The target was a bacterial DUF4402 domain-containing protein, possibly a single domain of it. The site, approached here by a nanobody, spanned several strands and their adjoining loops.

Target sequence: MKRKWAAITAGALLATLVASHGWAQEMVIQNNRGLSFGSFVAGSGGSVAVSPSGQRSAGGDVLLIRSGEGIAAEFTVTGDTQATYTIQLPGDDFVTLTGPGSDMFINAFTSAPSGAGGQLSAGGSQSLTVGGTLNVGIAQGPGDYAGTFSVIVNYN

Starting nanobody: QVQLVESGGGLVQPGGSLRLSCAASGFTFSKYIMSWVRQAPGEGFEWVSSINTRGKTEDGDSAKGRFTTSRDDAKNTLYLQMSNLQPEDTGVYYCATVIPTGAFGGSASWGQGTQVTVSS

Here is the predicted structure of the unmutated complex.
Amino acid sequence: MKRKWAAITAGALLATLVASHGWAQEMVIQNNRGLSFGSFVAGSGGSVAVSPSGQRSAGGDVLLIRSGEGIAAEFTVTGDTQATYTIQLPGDDFVTLTGPGSDMFINAFTSAPSGAGGQLSAGGSQSLTVGGTLNVGIAQGPGDYAGTFSVIVNYN
Amino acid sequence: QVQLVESGGGLVQPGGSLRLSCAASGFTFSKYIMSWVRQAPGEGFEWVSSINTRGKTEDGDSAKGRFTTSRDDAKNTLYLQMSNLQPEDTGVYYCATVIPTGAFGGSASWGQGTQVTVSS
């Protein structure tokens, strides 16, 4: 059995240069942990999905290796207390992981919270988790795969 | 060390055009998705566009039909061609990317921005 895993280095587009809106605190997003699809065997191809809660699943002929777990990306968003914000994730066929074999796309990015549903706590922060679905090609070359993506947050 | 330096901003009349450049160094430019982000006076950041390593773009609502994002990997340069500029396009334009900080972490890198002012 070939031990393969794909990992993505997740990042956030930081809003650290936001000009003040009078009393509004600048919104900041910090990446605490990247998105990982763990280790798997490609088989005849398919997909590996990681939910925002960190649950990993396989589609098609992909076989997950139990010792290689999936990890949702985690960010801390900070700003004005109780402020609402939007979360923007990459579209389909845009983000790739690269490595020894063909590039693999990450599609169907998901998050918790999502869309316009972000809300900072009374302490001015919220945890934001991000998952996605990795498309795995037939005869995908073994080895380590990595890439980057951006998460964009803005006050409503 | 990662550096992003924007240039090409200036004062233009409504309906005018500008081409912004972002010179990149300190990382393998061709390996990373690049983004344009802008900030109007007194507003938050607005995503303008992103371009992936294969040249595919994603455009924000403000950019669709008017702005074209491109990259020249041989020159380590990101471009934003803006046309039909309007006063609401006034702001500071930044290029940005996400750089790995470890196997599973990353951080955003930003330029200092270039000012675009659209005024009659």

Initially, CDR2 lay against the loop carrying target G91 and F94, while CDR1 and CDR3 met target T148. The framework touched target L17, Q88 and I152. Numbering is sequential along each chain, and residues are the binder's unless marked as the target's. All structures and binding effects were computed rather than measured, and may be mistaken.

## Variant 1: E58I

The E58I swap was expected to hurt binding severely. In CDR2, E58 had hydrogen-bonded to the backbone of target G91 and rested against target F94. Isoleucine's side chain cannot form that bond, which may explain why the variant could not be placed reliably.

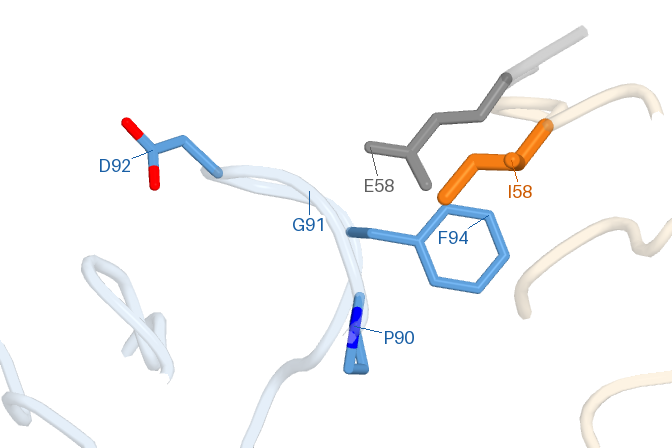
E58I near target G91 and F94, with the old side chain gray, the new one orange and target residues blue. Dashes in these pictures mark polar contacts in a single prediction; the text goes by what most predictions agree on, which may be fewer bonds.

## Variant 2: N52W and P100T

Together, N52W and P100T were expected to hurt badly. N52 had touched target F94 and hydrogen-bonded to its backbone, while P100 lay against target T148. No dependable pose emerged. Tryptophan may have been too bulky, but neither swap was isolated.

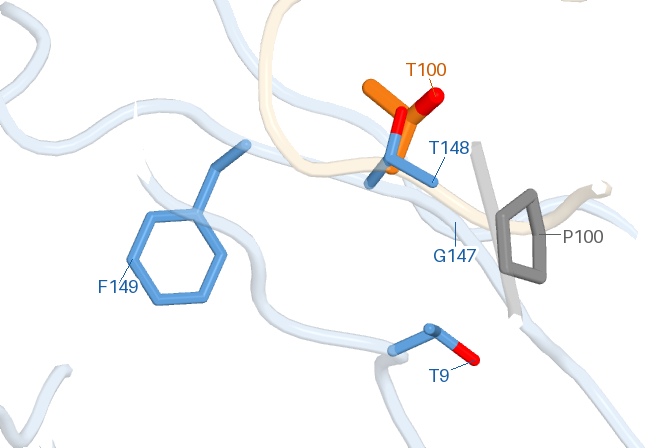
P100T near target T148 and F149, with the variant laid onto the earlier design's pose.

## Variant 3: F104Y

F104Y left predicted binding about the same and was not kept. Either CDR3 residue leaned on target S36 and made a backbone-to-backbone hydrogen bond with target G34. That bond needs no side-chain atoms, so the added hydroxyl apparently had little to offer.

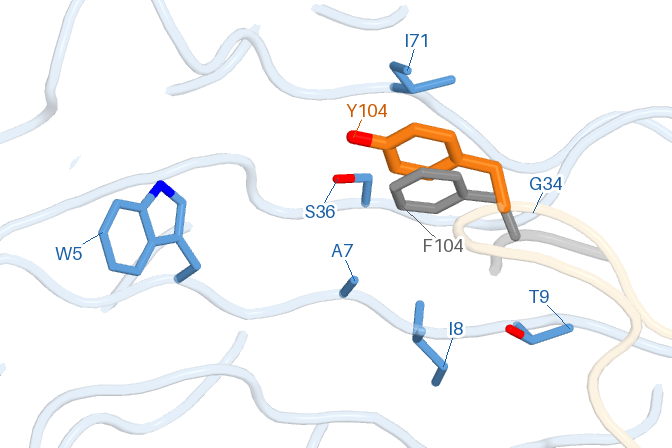
F104Y beside target G34 and S36.

## Variant 4: N52W and A108Q

Combining N52W with A108Q was expected to hurt greatly, and left the binding arrangement uncertain. N52's bond to the target F94 backbone was again at stake, and a longer, polar side chain replaced the alanine touching target L14. Glutamine's share of the loss was unknown.

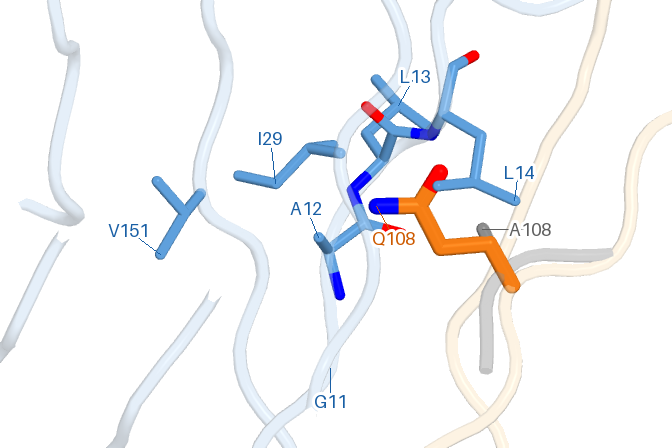
A108Q near target L13 and L14, with the variant overlaid on the earlier design's pose.

## Variant 5: N52T

On its own, N52T was expected to hurt sharply, with no reliable pose. Threonine is polar but shorter than asparagine and branched near the backbone. It may have been unable to reach the backbone of target F94 as N52 had.

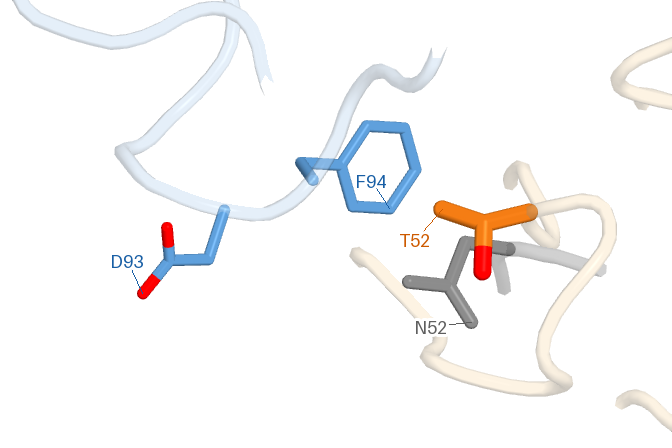
N52T beside target D93 and F94.

## Variant 6: E58V and V98L

E58V with V98L was expected to do serious harm. Valine could not reproduce E58's side-chain bond to target G91, and leucine added bulk where V98 had met target G11 and T148. The complex could not be modelled confidently. Variant 1 suggested that losing glutamate might suffice.

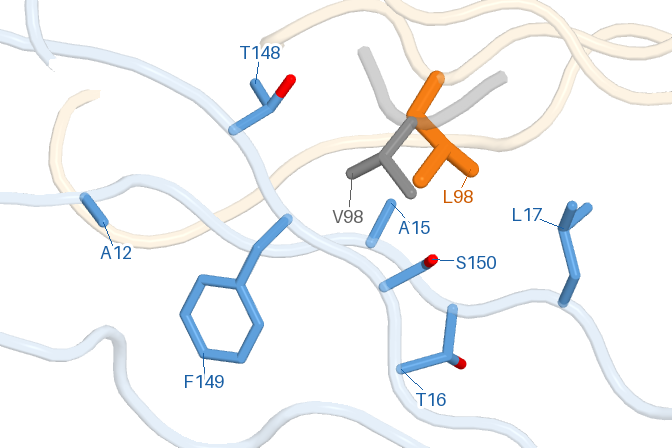
V98L among target A15, L17 and T148.

## Variant 7: I51A and A96L

The pair I51A and A96L was expected to hurt. Position 51 only grazed target F94 before and after, while A96's faint touch on target L13 gave way to no consistent contact. The pose shifted, perhaps because the nanobody's internal packing changed, but the contacts did not explain the loss.

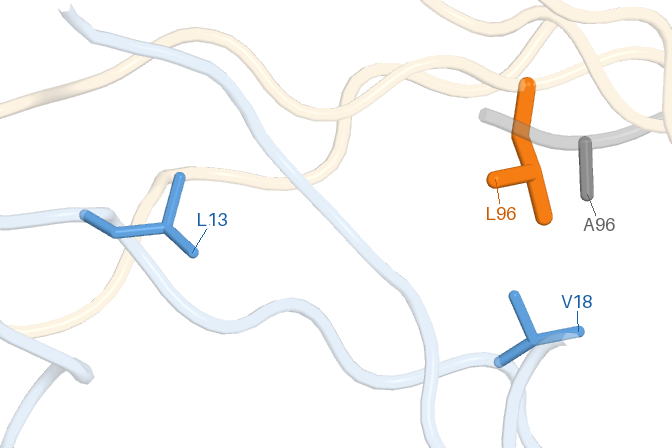
A96L with target L13 and V18.

## Variant 8: Y32N and N52L

Swapping in Y32N and N52L was expected to hurt heavily, and no trustworthy pose remained. CDR1 lost the ring that had rested on target T148. Leucine is close to asparagine in size but lacks the amide to bond with target F94. Either change could have contributed.

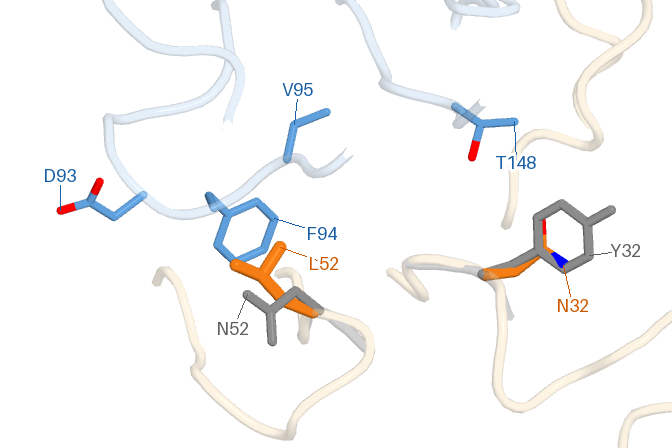
N52L and Y32N near target F94 and T148, with the variant laid onto the earlier design's pose.

## Variant 9: A108I

A108I was expected to help greatly and became the running best. A108 had touched target L14, yet I108 made no persistent target contact, so the contacts left the gain unexplained. A larger hydrophobic side chain may have steadied CDR3.

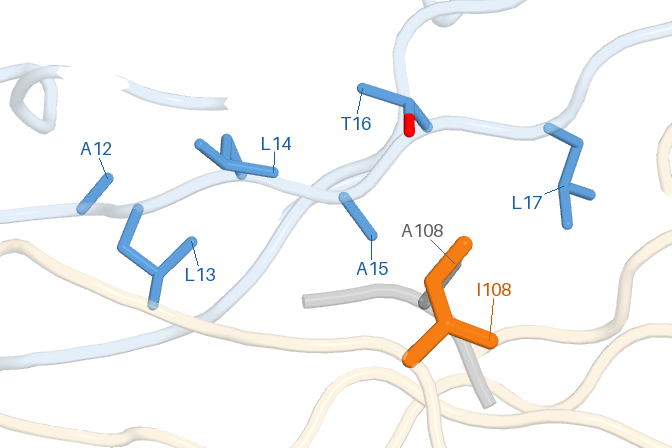
A108I near target L13, L14 and L17.

## Variant 10: P100T and I108A

Against the new running best, P100T with I108A was expected to hurt. Proline had sat against target T148, which threonine merely brushed, and neither residue at 108 held a steady contact. Undoing the previous gain plausibly contributed, leaving threonine's own effect unclear.

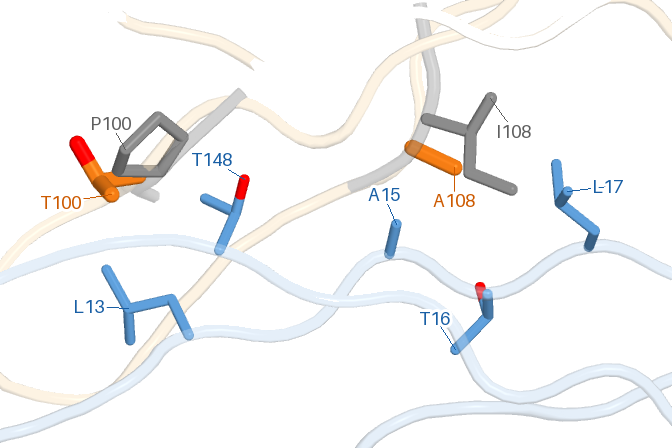
I108A and P100T with target L13, L17 and T148.

## Variant 11: V98K and P100H

V98K plus P100H was expected to hurt severely, giving no credible pose. V98 had nestled against target L13 and T148, and P100 also met that threonine. Larger, charged or polar side chains probably suited this close, partly nonpolar packing poorly, though their effects were not separated.

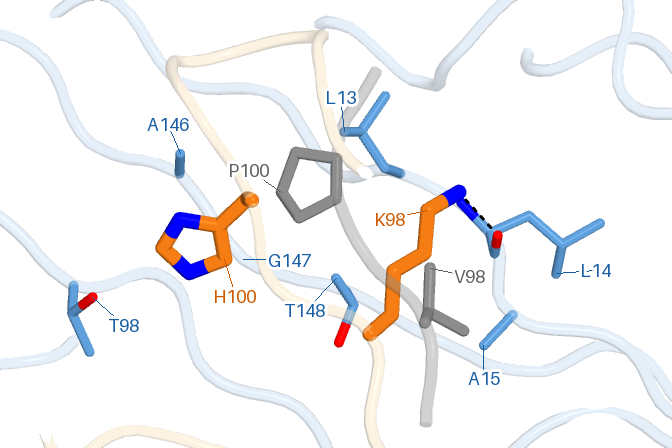
V98K and P100H near target L13, A15 and T148.

## Variant 12: A103P

A103P was expected neither to help nor to hurt, and was not carried forward. In the running best, A103 had no stable target contact, and proline only skimmed target I8 and T9. The position seemed peripheral.

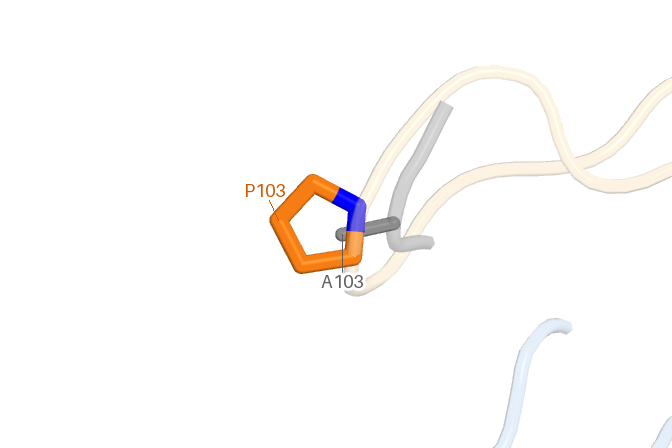
A103P, with no target residue close enough to be drawn.

## Variant 13: S50R and G106D

Binding was expected to suffer from S50R with G106D. Arginine kept serine's contact with target F94 and added hydrogen bonding to target S150, including its backbone. Aspartate lost glycine's light touch on target N31. The pose moved and F104 let go of target G34 and S36, which may have outweighed the new bonds.

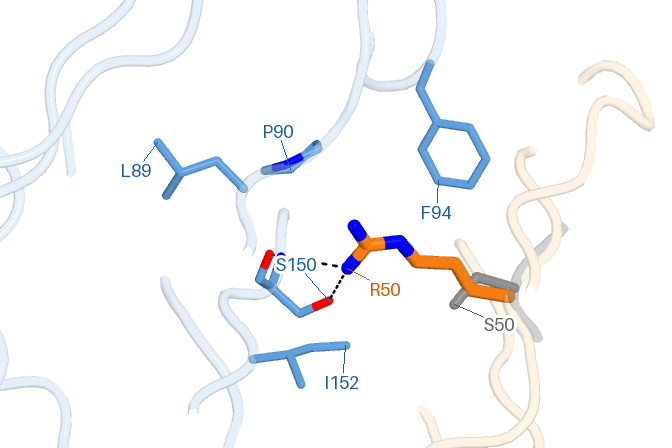
S50R near target F94, S150 and I152.

## Variant 14: G105P and G106Y

G105P and G106Y made little predicted difference and were not retained. Both glycines had grazed target N31. Proline now lay against target Q30 and N31, while tyrosine met target T9 and bonded through its backbone to target N31.

F104 traded target G34 and S36 for target N31, N32 and R33, and V98 lost its packing against target T148. Gains and losses appeared to cancel.

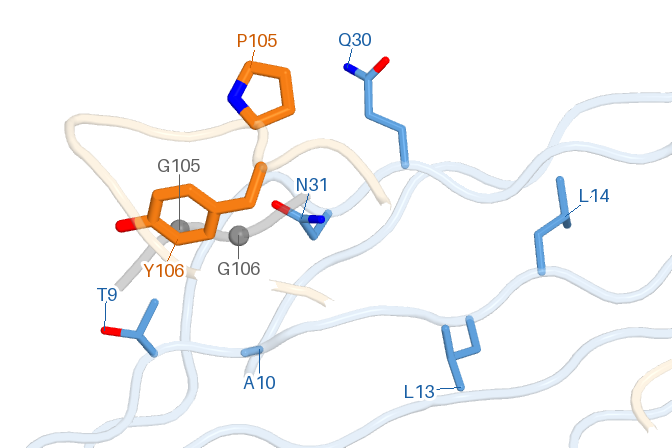
G106Y and G105P near target T9, Q30 and N31.

## Variant 15: G106A and I108F

No real change was expected from G106A with I108F, so the running best stood. Position 106 exchanged a faint contact with target N31 for one with target G11. Phenylalanine just reached target L13, where isoleucine had lacked a steady partner. Position 108 seemed to tolerate another large hydrophobic residue, at least in this pairing.

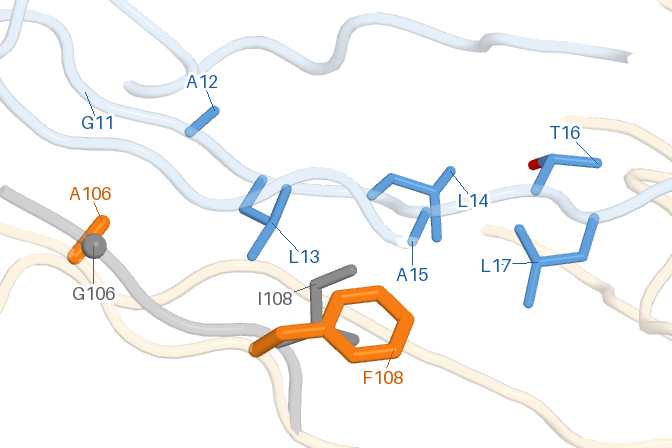
I108F and G106A near target G11, L13 and L17.

## Variant 16: N52M

N52M was expected to hurt badly, and the nanobody could not be positioned with confidence. Methionine is flexible but has no amide to bond with the target F94 backbone. Alongside the threonine, leucine and tryptophan variants, this suggested a need for both asparagine's shape and its polarity.

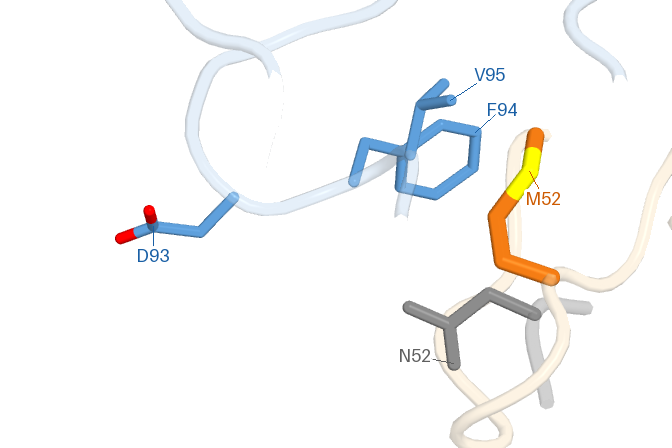
N52M beside target D93, F94 and V95.

## Variant 17: R54Y and I99L

R54Y with I99L was expected to help, and both entered the running best. R54 had formed a salt bridge with target D103 and touched target F105, whereas tyrosine lay against target D103 and hydrogen-bonded to it. Its ring and hydroxyl can supply packing and a polar bond together.

I99 had lacked a steady contact, but leucine brushed target T148, and the neighbouring V98 gained a backbone hydrogen bond to that threonine. Either swap, or both, could have produced the gain.

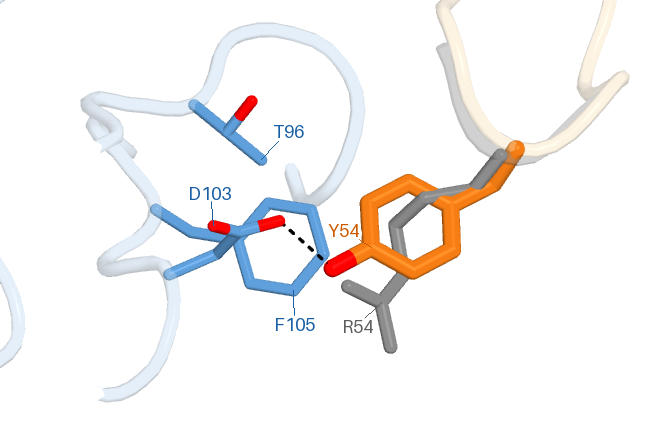
R54Y near target T96, D103 and F105.

## The resulting design

The best design overall carried R54Y, I99L and A108I, and was predicted to bind far better than the start.

Final nanobody: QVQLVESGGGLVQPGGSLRLSCAASGFTFSKYIMSWVRQAPGEGFEWVSSINTYGKTEDGDSAKGRFTTSRDDAKNTLYLQMSNLQPEDTGVYYCATVLPTGAFGGSISWGQGTQVTVSS

In its confidently modelled interface, I108 and V37 both met target L17, and P100 rested on target L13. F45 made a backbone-to-backbone hydrogen bond with target S20, and K56 bonded to the backbone of target D92.

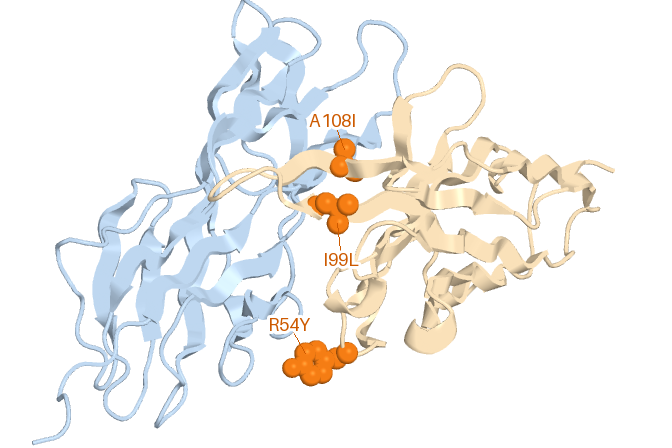
The whole final complex, with the target pale blue, the binder pale orange and the side chains changed by R54Y, I99L and A108I as orange spheres.

## What the target wanted

The predictions favored polar CDR2 side chains able to reach the target's loop backbone, especially asparagine at 52 for target F94 and glutamate at 58 for target G91. I33 and S50 added packing around target F94, while the framework's W47 covered target Q88 and I152. Tyrosine at 54, facing target D103, was favored together with leucine at 99.

In CDR3, the models favored a large hydrophobic residue at 108 and retained compact, nonpolar V98 and P100 near target T148 and L13. Either phenylalanine or tyrosine served at 104, and positions 103, 105 and 106 accepted some swaps without benefit.

The predictions argued against replacing N52 or putting a branched hydrophobic residue at 58. On the weaker evidence of paired swaps, they also discouraged enlarging 98 and making changes that shifted the pose, even when these added hydrogen bonds.